The target was DOPA 4,5-dioxygenase from Vibrio, with the sequence: MTLPSKGFEHYHAHVYFDQSTLEKATQLRQRIADKFDLVLGRVHNKPVGPHPCWSYQVLFTQEVFEELIAWLDSHRDGLTVLLHPEAGEFLIDHTQRAGWLGEPVALNLGTKD

The starting design was an 86-residue minibinder, with the sequence: NIEKDYTLKSLKEALALAKKLINEFLAQGMRGVTITSEFDENGNNVAVYILILARDRKNRRRYLLIEIYSSDKKTFYLWVLYYKKR

Structure prediction before any mutation:
Amino acid sequence: MTLPSKGFEHYHAHVYFDQSTLEKATQLRQRIADKFDLVLGRVHNKPVGPHPCWSYQVLFTQEVFEELIAWLDSHRDGLTVLLHPEAGEFLIDHTQRAGWLGEPVALNLGTKD
Amino acid sequence: NIEKDYTLKSLKEALALAKKLINEFLAQGMRGVTITSEFDENGNNVAVYILILARDRKNRRRYLLIEIYSSDKKTFYLWVLYYKKR
């Protein structure tokens, strides 16, 4: 486990999966919804944005940082989770400030031209 | 909770719709508004995330989440999620 940089107000967790793990990922999504009062994004069944595989996001704040991250690590059942702050610096947020539960994956990061 | 999907032909059209949806949401007397957003563009891949948190006139928590994405810059999808289940 690698924690994202602390001290920010807003964070995203991205749960990564693929077709073979879709059921596991959607069951986890429901468990998050049942346990936490958080905003959950769409279940994407294709890569979107910087995310190299299928994913959904969990939007959280510093108030639940420790509890949510510990719970996710215990319940992710082998799924990789990207954690990052929403601090206005897209590249830094997804690199230097990012954390990982499970095996990190290479993100599709680029620079705006 | 209410979810809706839209398909558009450009980022400009998707952002214009997002702005319209945000304005309609806020016009309901929302207070304590917090807006966060994220924009990514890498080649033909575009993603925009917008979260609005607010309280309504009865002090109930409300939110609007908008996800815009495209893999080809020809078709843009906008997914929107309103309200939190009480």

The binder laid its β-sheet across a site made largely of strands and loops. On the target, Val39 and Leu59 formed a hydrophobic patch near Asp37, while Arg42, His44 and Gln57 offered polar partners, and Pro50 and Phe90 provided a second nonpolar surface. All structures and changes in binding described here were computed rather than measured. Every substitution was made in the binder, and each variant was built on and compared with the best design so far.

## Round 1: Glu38Ser and Leu81Ala

Glu38, on strand 2, hydrogen-bonded to target His12 and His94 and lay against Phe90, while Leu81, on strand 5, grazed target Leu40. With Glu38Ser and Leu81Ala, recognition of the target was predicted to deteriorate. Ser38 scarcely reached target Glu86, and Ala81 had no stable partner. The shorter side chains probably left the interface less well filled, although their effects could not be separated.

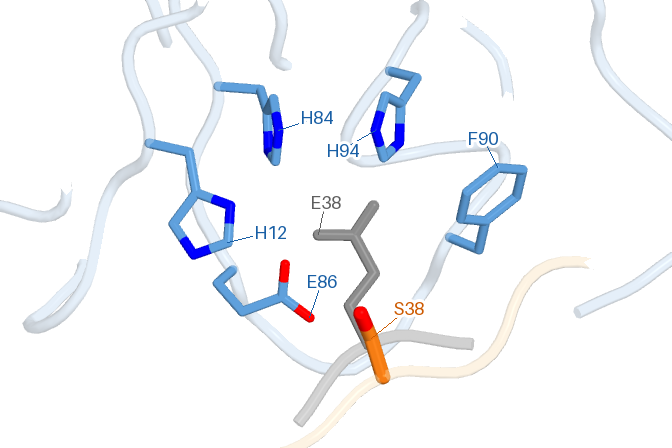
Glu38Ser, with the old side chain in gray, the new in orange, and target residues including His12, Glu86, Phe90 and His94 in blue. Only one of the repeated predictions is pictured each time, with dashes for its possible hydrogen bonds; the text counts only contacts that most of the models share.

## Round 2: Asp40Tyr

Asp40Tyr replaced a strand 2 carboxylate that rested against target Pro50 and Phe90. Of the starting design and the variant, the variant was by far the better predicted binder, and it was carried forward. Tyr40 kept those contacts, added target Gly49 and Asn108, and hydrogen-bonded to the Asn108 backbone. Binder Asn45 also engaged target Gly49. A ring probably suited this nonpolar surface better than a charge, with the hydroxyl anchoring its far end.

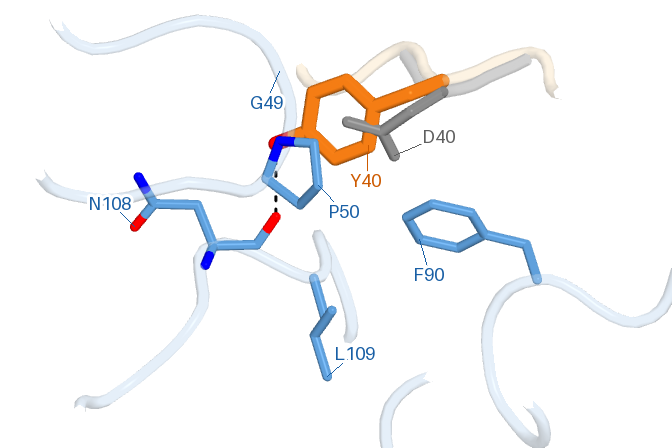
Asp40Tyr beside target Gly49, Pro50, Phe90 and Asn108.

## Round 3: Tyr40Leu

Tyr40Leu put an aliphatic side chain in place of the ring that spanned target Pro50, Phe90 and Asn108. The computed outcome was a strongly destabilized complex. Leu40 still touched target Gly49, Pro50 and Phe90 but lost Asn108, suggesting that hydrophobicity was insufficient without the reach and hydrogen bond of tyrosine.

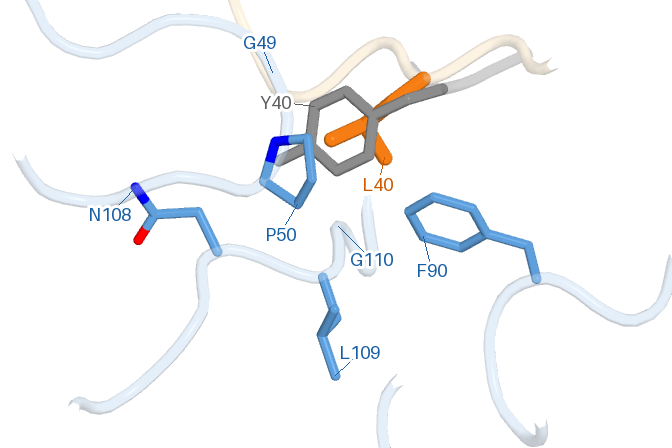
Tyr40Leu near target Gly49, Pro50, Phe90 and Asn108.

## Round 4: Leu65Ile and Leu81Val

Leu65, on strand 4, covered target Val39 and Leu59, and Leu81 lightly brushed target Val39 and Leu40. In the model, Leu65Ile with Leu81Val appeared to impair binding severely. Ile65 retained both partners, Val81 had none, and binder Glu67 lost its bond to the backbone of target Arg42. The β-branched side chains may have fitted less well, but the contacts hardly explained so large a loss.

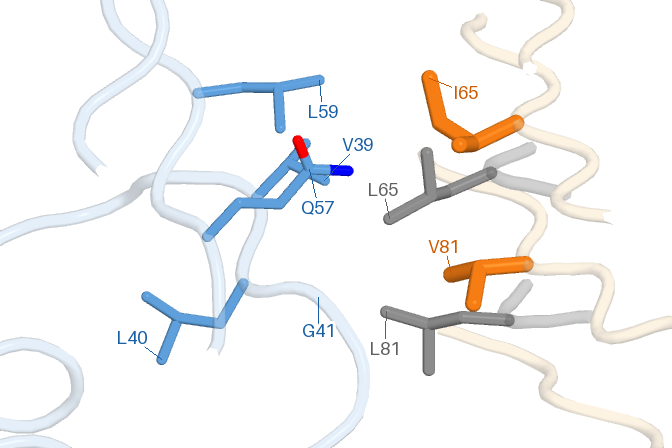
Leu65Ile and Leu81Val opposite target Val39, Leu40 and Leu59.

## Round 5: Glu67Arg

Glu67, on strand 4, hydrogen-bonded to target His44, Gln57 and the backbone of Arg42. After Glu67Arg, the binder was expected to bind much more loosely. Arg67 kept only the bond to target Gln57, and binder Leu65 left the hydrophobic patch. Arginine, a long hydrogen-bond donor, presumably could not replace an acceptor next to the target's positively charged Arg42.

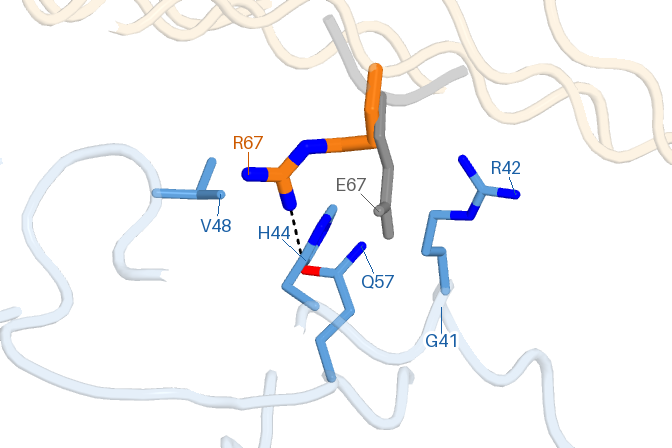
Glu67Arg among target Arg42, His44 and Gln57.

## Round 6: Tyr40Met and Asn45Thr

Tyr40 bonded to the target backbone at Asn108, and Asn45, on strand 3, did so at Gly49. With Tyr40Met and Asn45Thr introduced, predicted affinity fell sharply. The variant could not be placed reliably on the target, so new contacts could not be assigned. Disturbing both backbone anchors at once was a plausible cause.

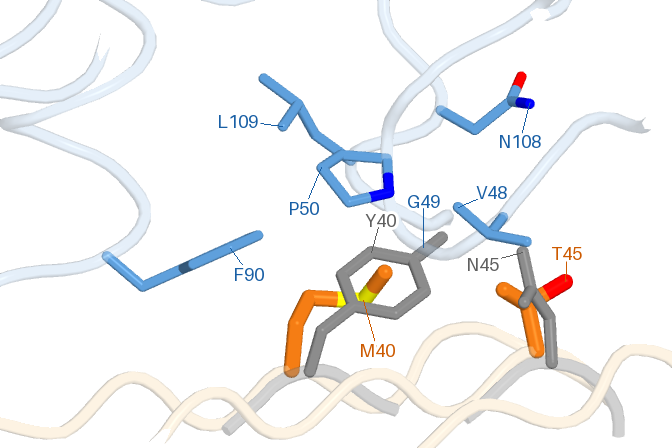
Tyr40Met and Asn45Thr with target Gly49, Pro50, Phe90 and Asn108.

## Round 7: Glu38Arg and Glu67Ala

Glu38 contacted target Phe90 and His94, close to the like-charged Glu86, while Glu67 linked target Arg42, His44 and Gln57. Once Glu38Arg and Glu67Ala were made, modelled recognition deteriorated greatly. No dependable binding orientation emerged. Removal of the Glu67 carboxylate, also absent in round 5, may have sufficed, so the effect of Arg38 remained unknown.

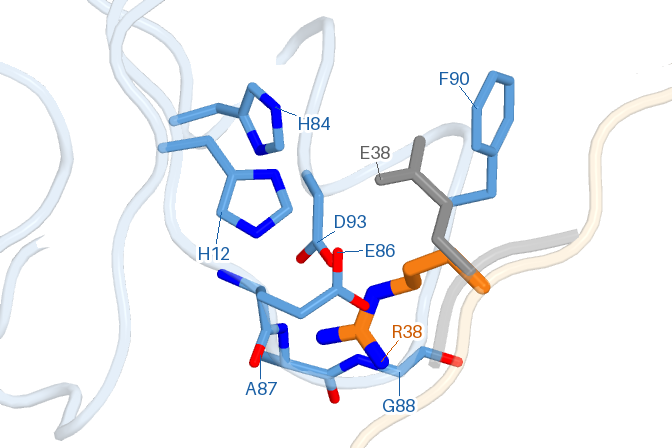
Glu38Arg, with the variant superimposed on the earlier design's pose, near target His12, Glu86, Phe90 and Asp93.

## Round 8: Asn45Gln and Trp79Glu

Asn45 held target Gly49, and Trp79, on strand 5, lay over target Gly41 and Arg42. Between the best design so far and its Asn45Gln, Trp79Glu variant, the prediction heavily favored the former. Gln45 made no lasting contact. Glu79 touched target Arg42 and hydrogen-bonded to His44, but binder Leu65 lost its hydrophobic partners. The new polar contact probably could not repay the lost packing and backbone bond.

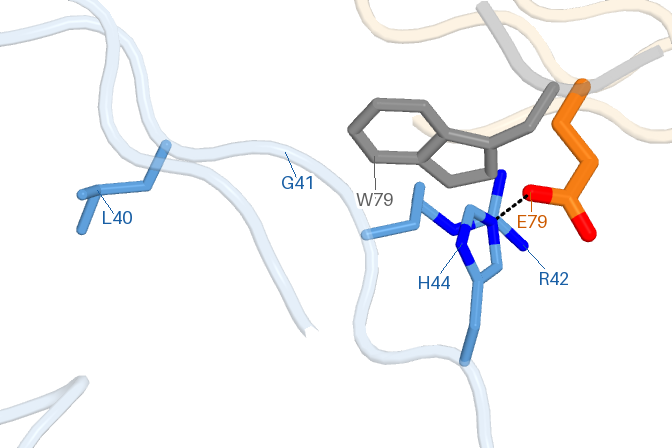
Trp79Glu beside target Gly41, Arg42 and His44.

## Round 9: Leu65Phe

Leu65Phe enlarged the side chain facing target Val39 and Leu59. The substitution left the computed stability of the complex about unchanged and was not kept. Phe65 preserved both contacts and also reached target Gly41 and Gln57. The patch apparently had room for a ring but did not reward it.

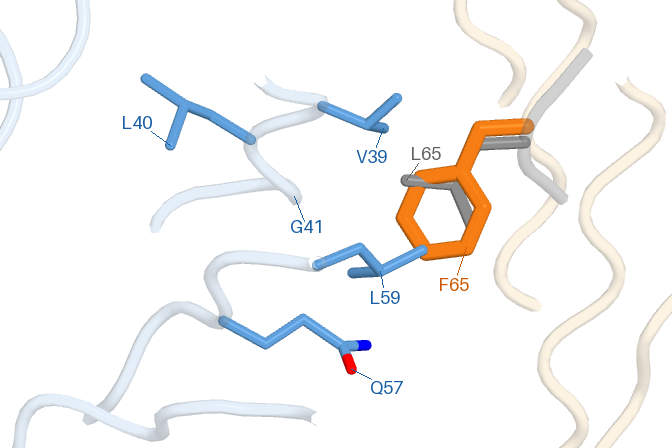
Leu65Phe against target Val39, Gly41, Gln57 and Leu59.

## Round 10: Tyr63Phe and Tyr69Gly

On strand 4, Tyr63 touched target Val39, while Tyr69 hydrogen-bonded to target Arg42 and lay against His44, Lys46 and Val48. Tyr63Phe with Tyr69Gly appeared to weaken predicted binding greatly. Phe63 maintained its contact, whereas Gly69 made none. Glycine was the likelier cause, since it both removes a side chain and tends to destabilize β-strands, but it was not tested alone.

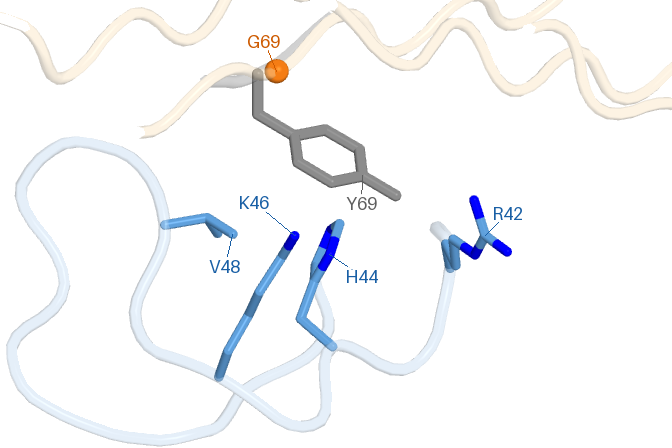
Tyr69Gly opposite target Arg42, His44, Lys46 and Val48.

## Round 11: Leu53Lys and Leu81Trp

Leu53, on strand 3, only skimmed target His10, as Leu81 did target Val39 and Leu40. After Leu53Lys and Leu81Trp, the binder was expected to bind more loosely. Lys53 just reached target Thr61 and Trp81 settled on target Val39, while binder Leu65 lost target Leu59. The bulky indole may have disturbed neighboring packing, though the lysine could also have contributed.

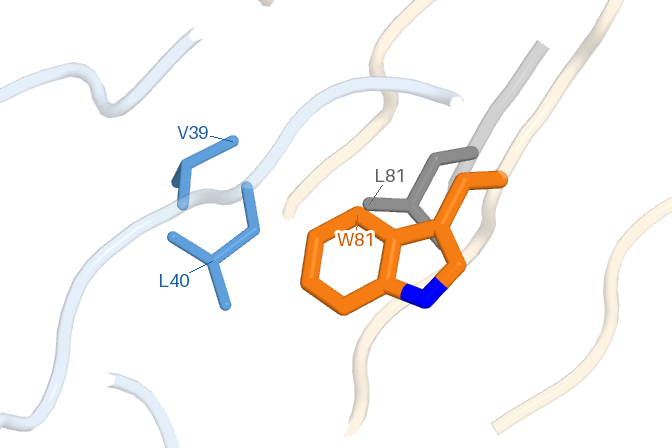
Leu81Trp next to target Val39 and Leu40.

## Round 12: Tyr63Val and Trp79Tyr

Tyr63 rested on target Val39, and Trp79 on target Gly41 and Arg42. With Tyr63Val and Trp79Tyr introduced, computed affinity held roughly steady, and neither was retained. Val63 still met target Val39, and Tyr79 still met target Arg42, so the smaller residues seemed to preserve the useful packing.

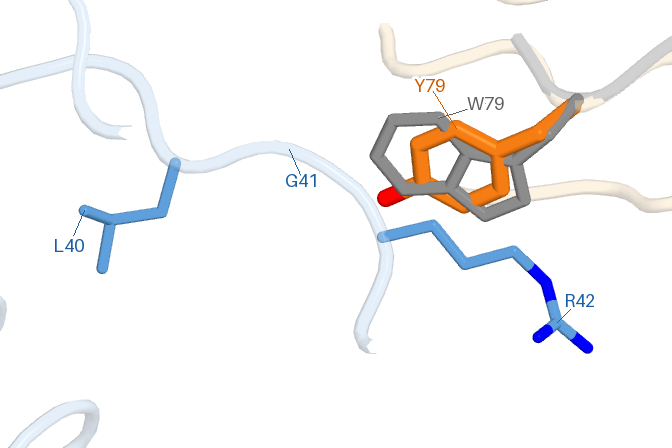
Trp79Tyr over target Leu40, Gly41 and Arg42.

## Round 13: Leu65Met

Leu65Met exchanged the leucine on target Val39 and Leu59 for an unbranched side chain. Recognition of the target was predicted to deteriorate sharply. Met65 touched the same two residues, so the contacts did not explain the result. One possibility was that flexible methionine filled the patch less firmly than leucine or phenylalanine.

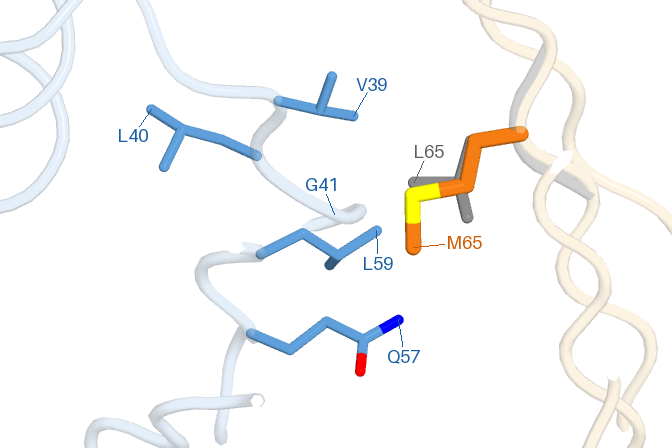
Leu65Met facing target Val39 and Leu59.

## Round 14: Tyr49Thr and Tyr69Trp

Tyr49, on strand 3, leaned on target Gln57, and Tyr69 contacted target Arg42, His44, Lys46 and Val48. Of the best design so far and its Tyr49Thr, Tyr69Trp variant, the better predicted binder was the variant, so both substitutions joined Asp40Tyr. Thr49 hydrogen-bonded to target Gln57, while Trp69 spread over target Arg42, His44 and Val48 without tyrosine's hydrogen bond. The gain could have come from the threonine's bond, the broader ring or both.

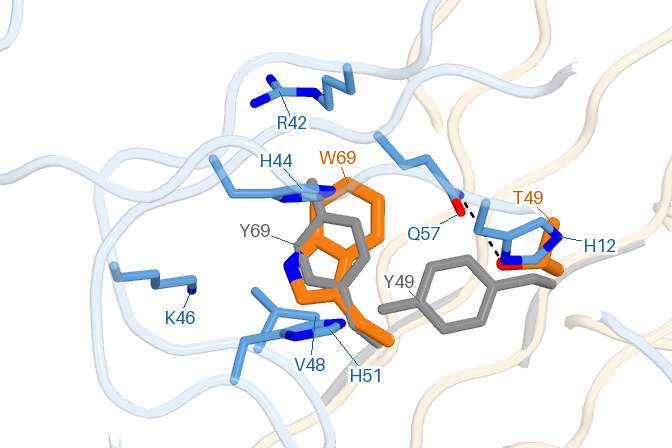
Tyr69Trp and Tyr49Thr with target Arg42, His44, Val48 and Gln57.

## Round 15: Trp79Tyr and Lys85Leu

Trp79 covered target Gly41 and Arg42, while Lys85, in the C-terminal loop, formed a salt bridge with target Asp37 and bonded to its backbone. The modelled outcome of Trp79Tyr and Lys85Leu was an essentially unchanged complex, and the pair was not adopted. Tyr79 stayed on target Arg42, but Leu85 found no consistent partner. The salt bridge therefore seemed dispensable, as exposed ion pairs often are.

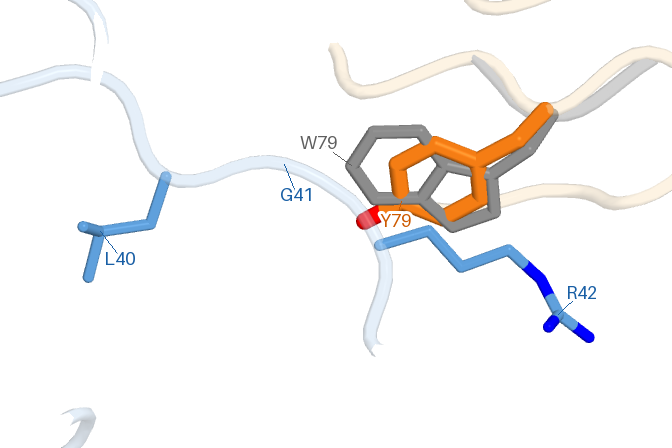
Trp79Tyr alongside target Leu40, Gly41 and Arg42.

## Round 16: Tyr63Ala and Lys85Phe

Tyr63 lay against target Val39, and Lys85 paired with target Asp37. Tyr63Ala with Lys85Phe appeared to improve computed binding, and both were carried forward. Ala63 only grazed target Val39, whereas Phe85 covered both Val39 and Asp37. The new ring may have used space vacated by the tyrosine, although neither substitution was isolated.

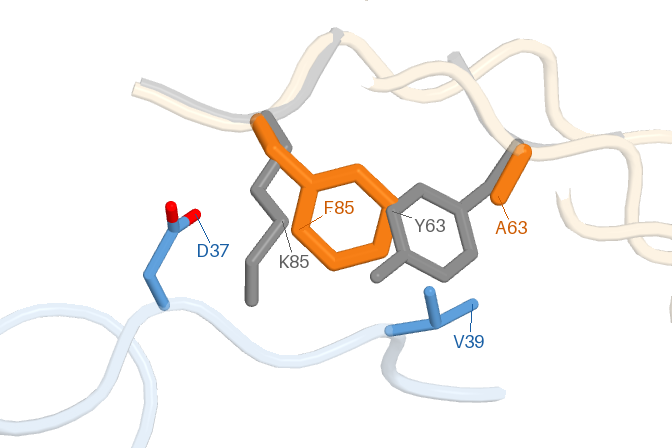
Lys85Phe and Tyr63Ala around target Asp37 and Val39.

## Round 17: Leu64Ile and Tyr83His

Leu64, on strand 4, had no regular target partner, while Tyr83, on strand 5, hydrogen-bonded to target Asp37 and touched Leu38 and Val39. After Leu64Ile and Tyr83His, the binder was expected to bind much as before, and neither was kept. Ile64 remained out of contact. His83 lost target Leu38 but preserved the bond and the Val39 packing, which probably sufficed.

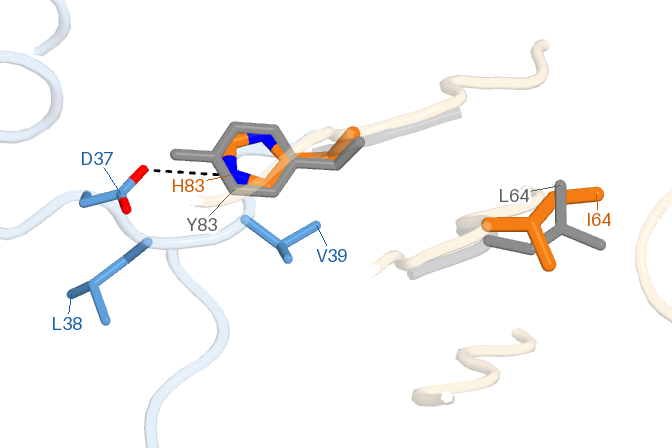
Tyr83His and Leu64Ile with target Asp37, Leu38 and Val39.

## Round 18: Thr36Arg and Trp69Ala

Thr36, on strand 2, touched target His10, and Trp69 covered target Arg42, His44 and Val48. With Thr36Arg and Trp69Ala introduced, predicted affinity stayed about level, leaving the best design so far in place. Arg36 added a salt bridge to target Glu86 and a bond to its backbone, while Ala69 retained only target Val48. A gain at one position may have offset a loss at the other.

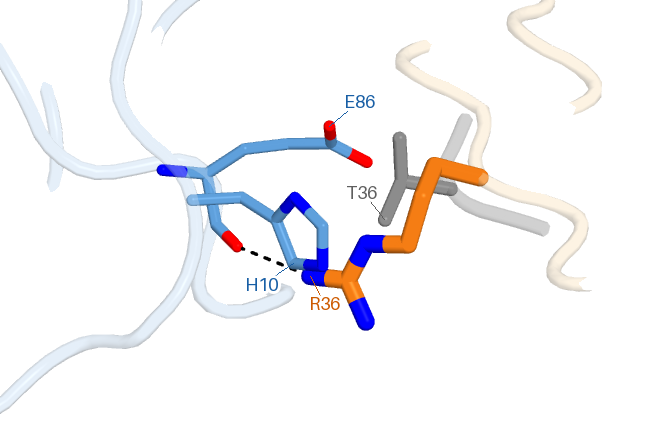
Thr36Arg near target His10 and Glu86.

## Round 19: Asn45Tyr and Trp79Glu

Asn45 bonded to the backbone of target Gly49, and Trp79 sat on target Gly41 and Arg42. When Asn45Tyr and Trp79Glu were made, modelled recognition deteriorated severely. Tyr45 contacted target Gly49, Phe90 and Asn108 to Gly110, and Glu79 met target Arg42 and bonded to His44. However, the binder shifted, and its Tyr40 left target Gly49 and Pro50. The two tyrosines may have competed for one surface, although Trp79Glu had also accompanied the loss in round 8.

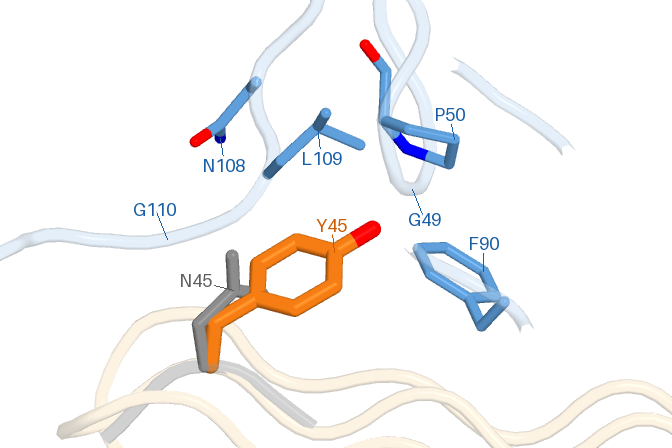
Asn45Tyr, with the earlier binder superimposed on the new pose, among target Gly49, Pro50, Phe90 and Asn108.

## The resulting design

The best design overall came from round 16 and carried Asp40Tyr, Tyr49Thr, Tyr63Ala, Tyr69Trp and Lys85Phe. Its interface was modelled with confidence, and it was predicted to bind far better than the starting design.

Its sequence was: NIEKDYTLKSLKEALALAKKLINEFLAQGMRGVTITSEFYENGNNVAVTILILARDRKNRRRALLIEIWSSDKKTFYLWVLYYKFR

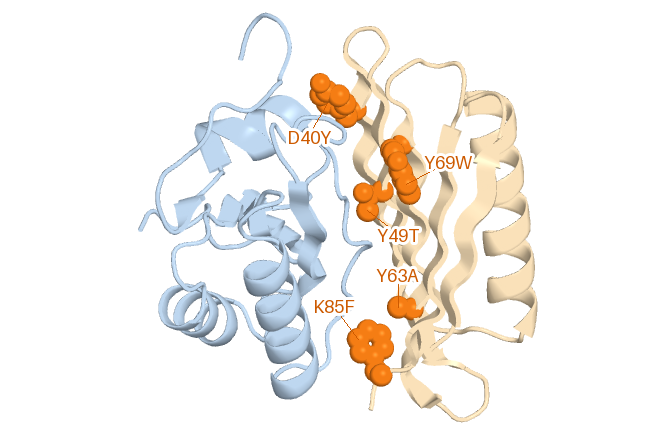
The whole final complex, with the target in pale blue, the binder in pale orange and side chains that differ from the start as orange spheres.

## What the predictions favored

The clearest preferences, each tested by single substitution, lay at binder positions 40, 65 and 67. At 40, the predictions favored tyrosine over aspartate or leucine, covering target Pro50 and Phe90 while bonding to the Asn108 backbone. At 65 they favored leucine or phenylalanine over methionine against target Val39 and Leu59. At 67 they favored glutamate over arginine as the partner of target His44, Gln57 and the Arg42 backbone.

Paired substitutions gave less certain guidance. They supported a small polar residue at binder position 49 for target Gln57, asparagine at 45 for target Gly49, and aromatic rings at 69 and 79 around target Arg42, although alanine at 69 was tolerated alongside binder Arg36. Near target Asp37 and Val39, they favored phenylalanine at 85 with alanine at 63, and accepted either tyrosine or histidine at 83. Variants with glycine at 69, glutamate at 79, or replacements of binder Glu38 or Leu81 were disfavored. Overall, the predictions favored well-fitted hydrophobic and aromatic packing around hydrogen bonds to the target's loops, and added contacts alone did not assure a gain.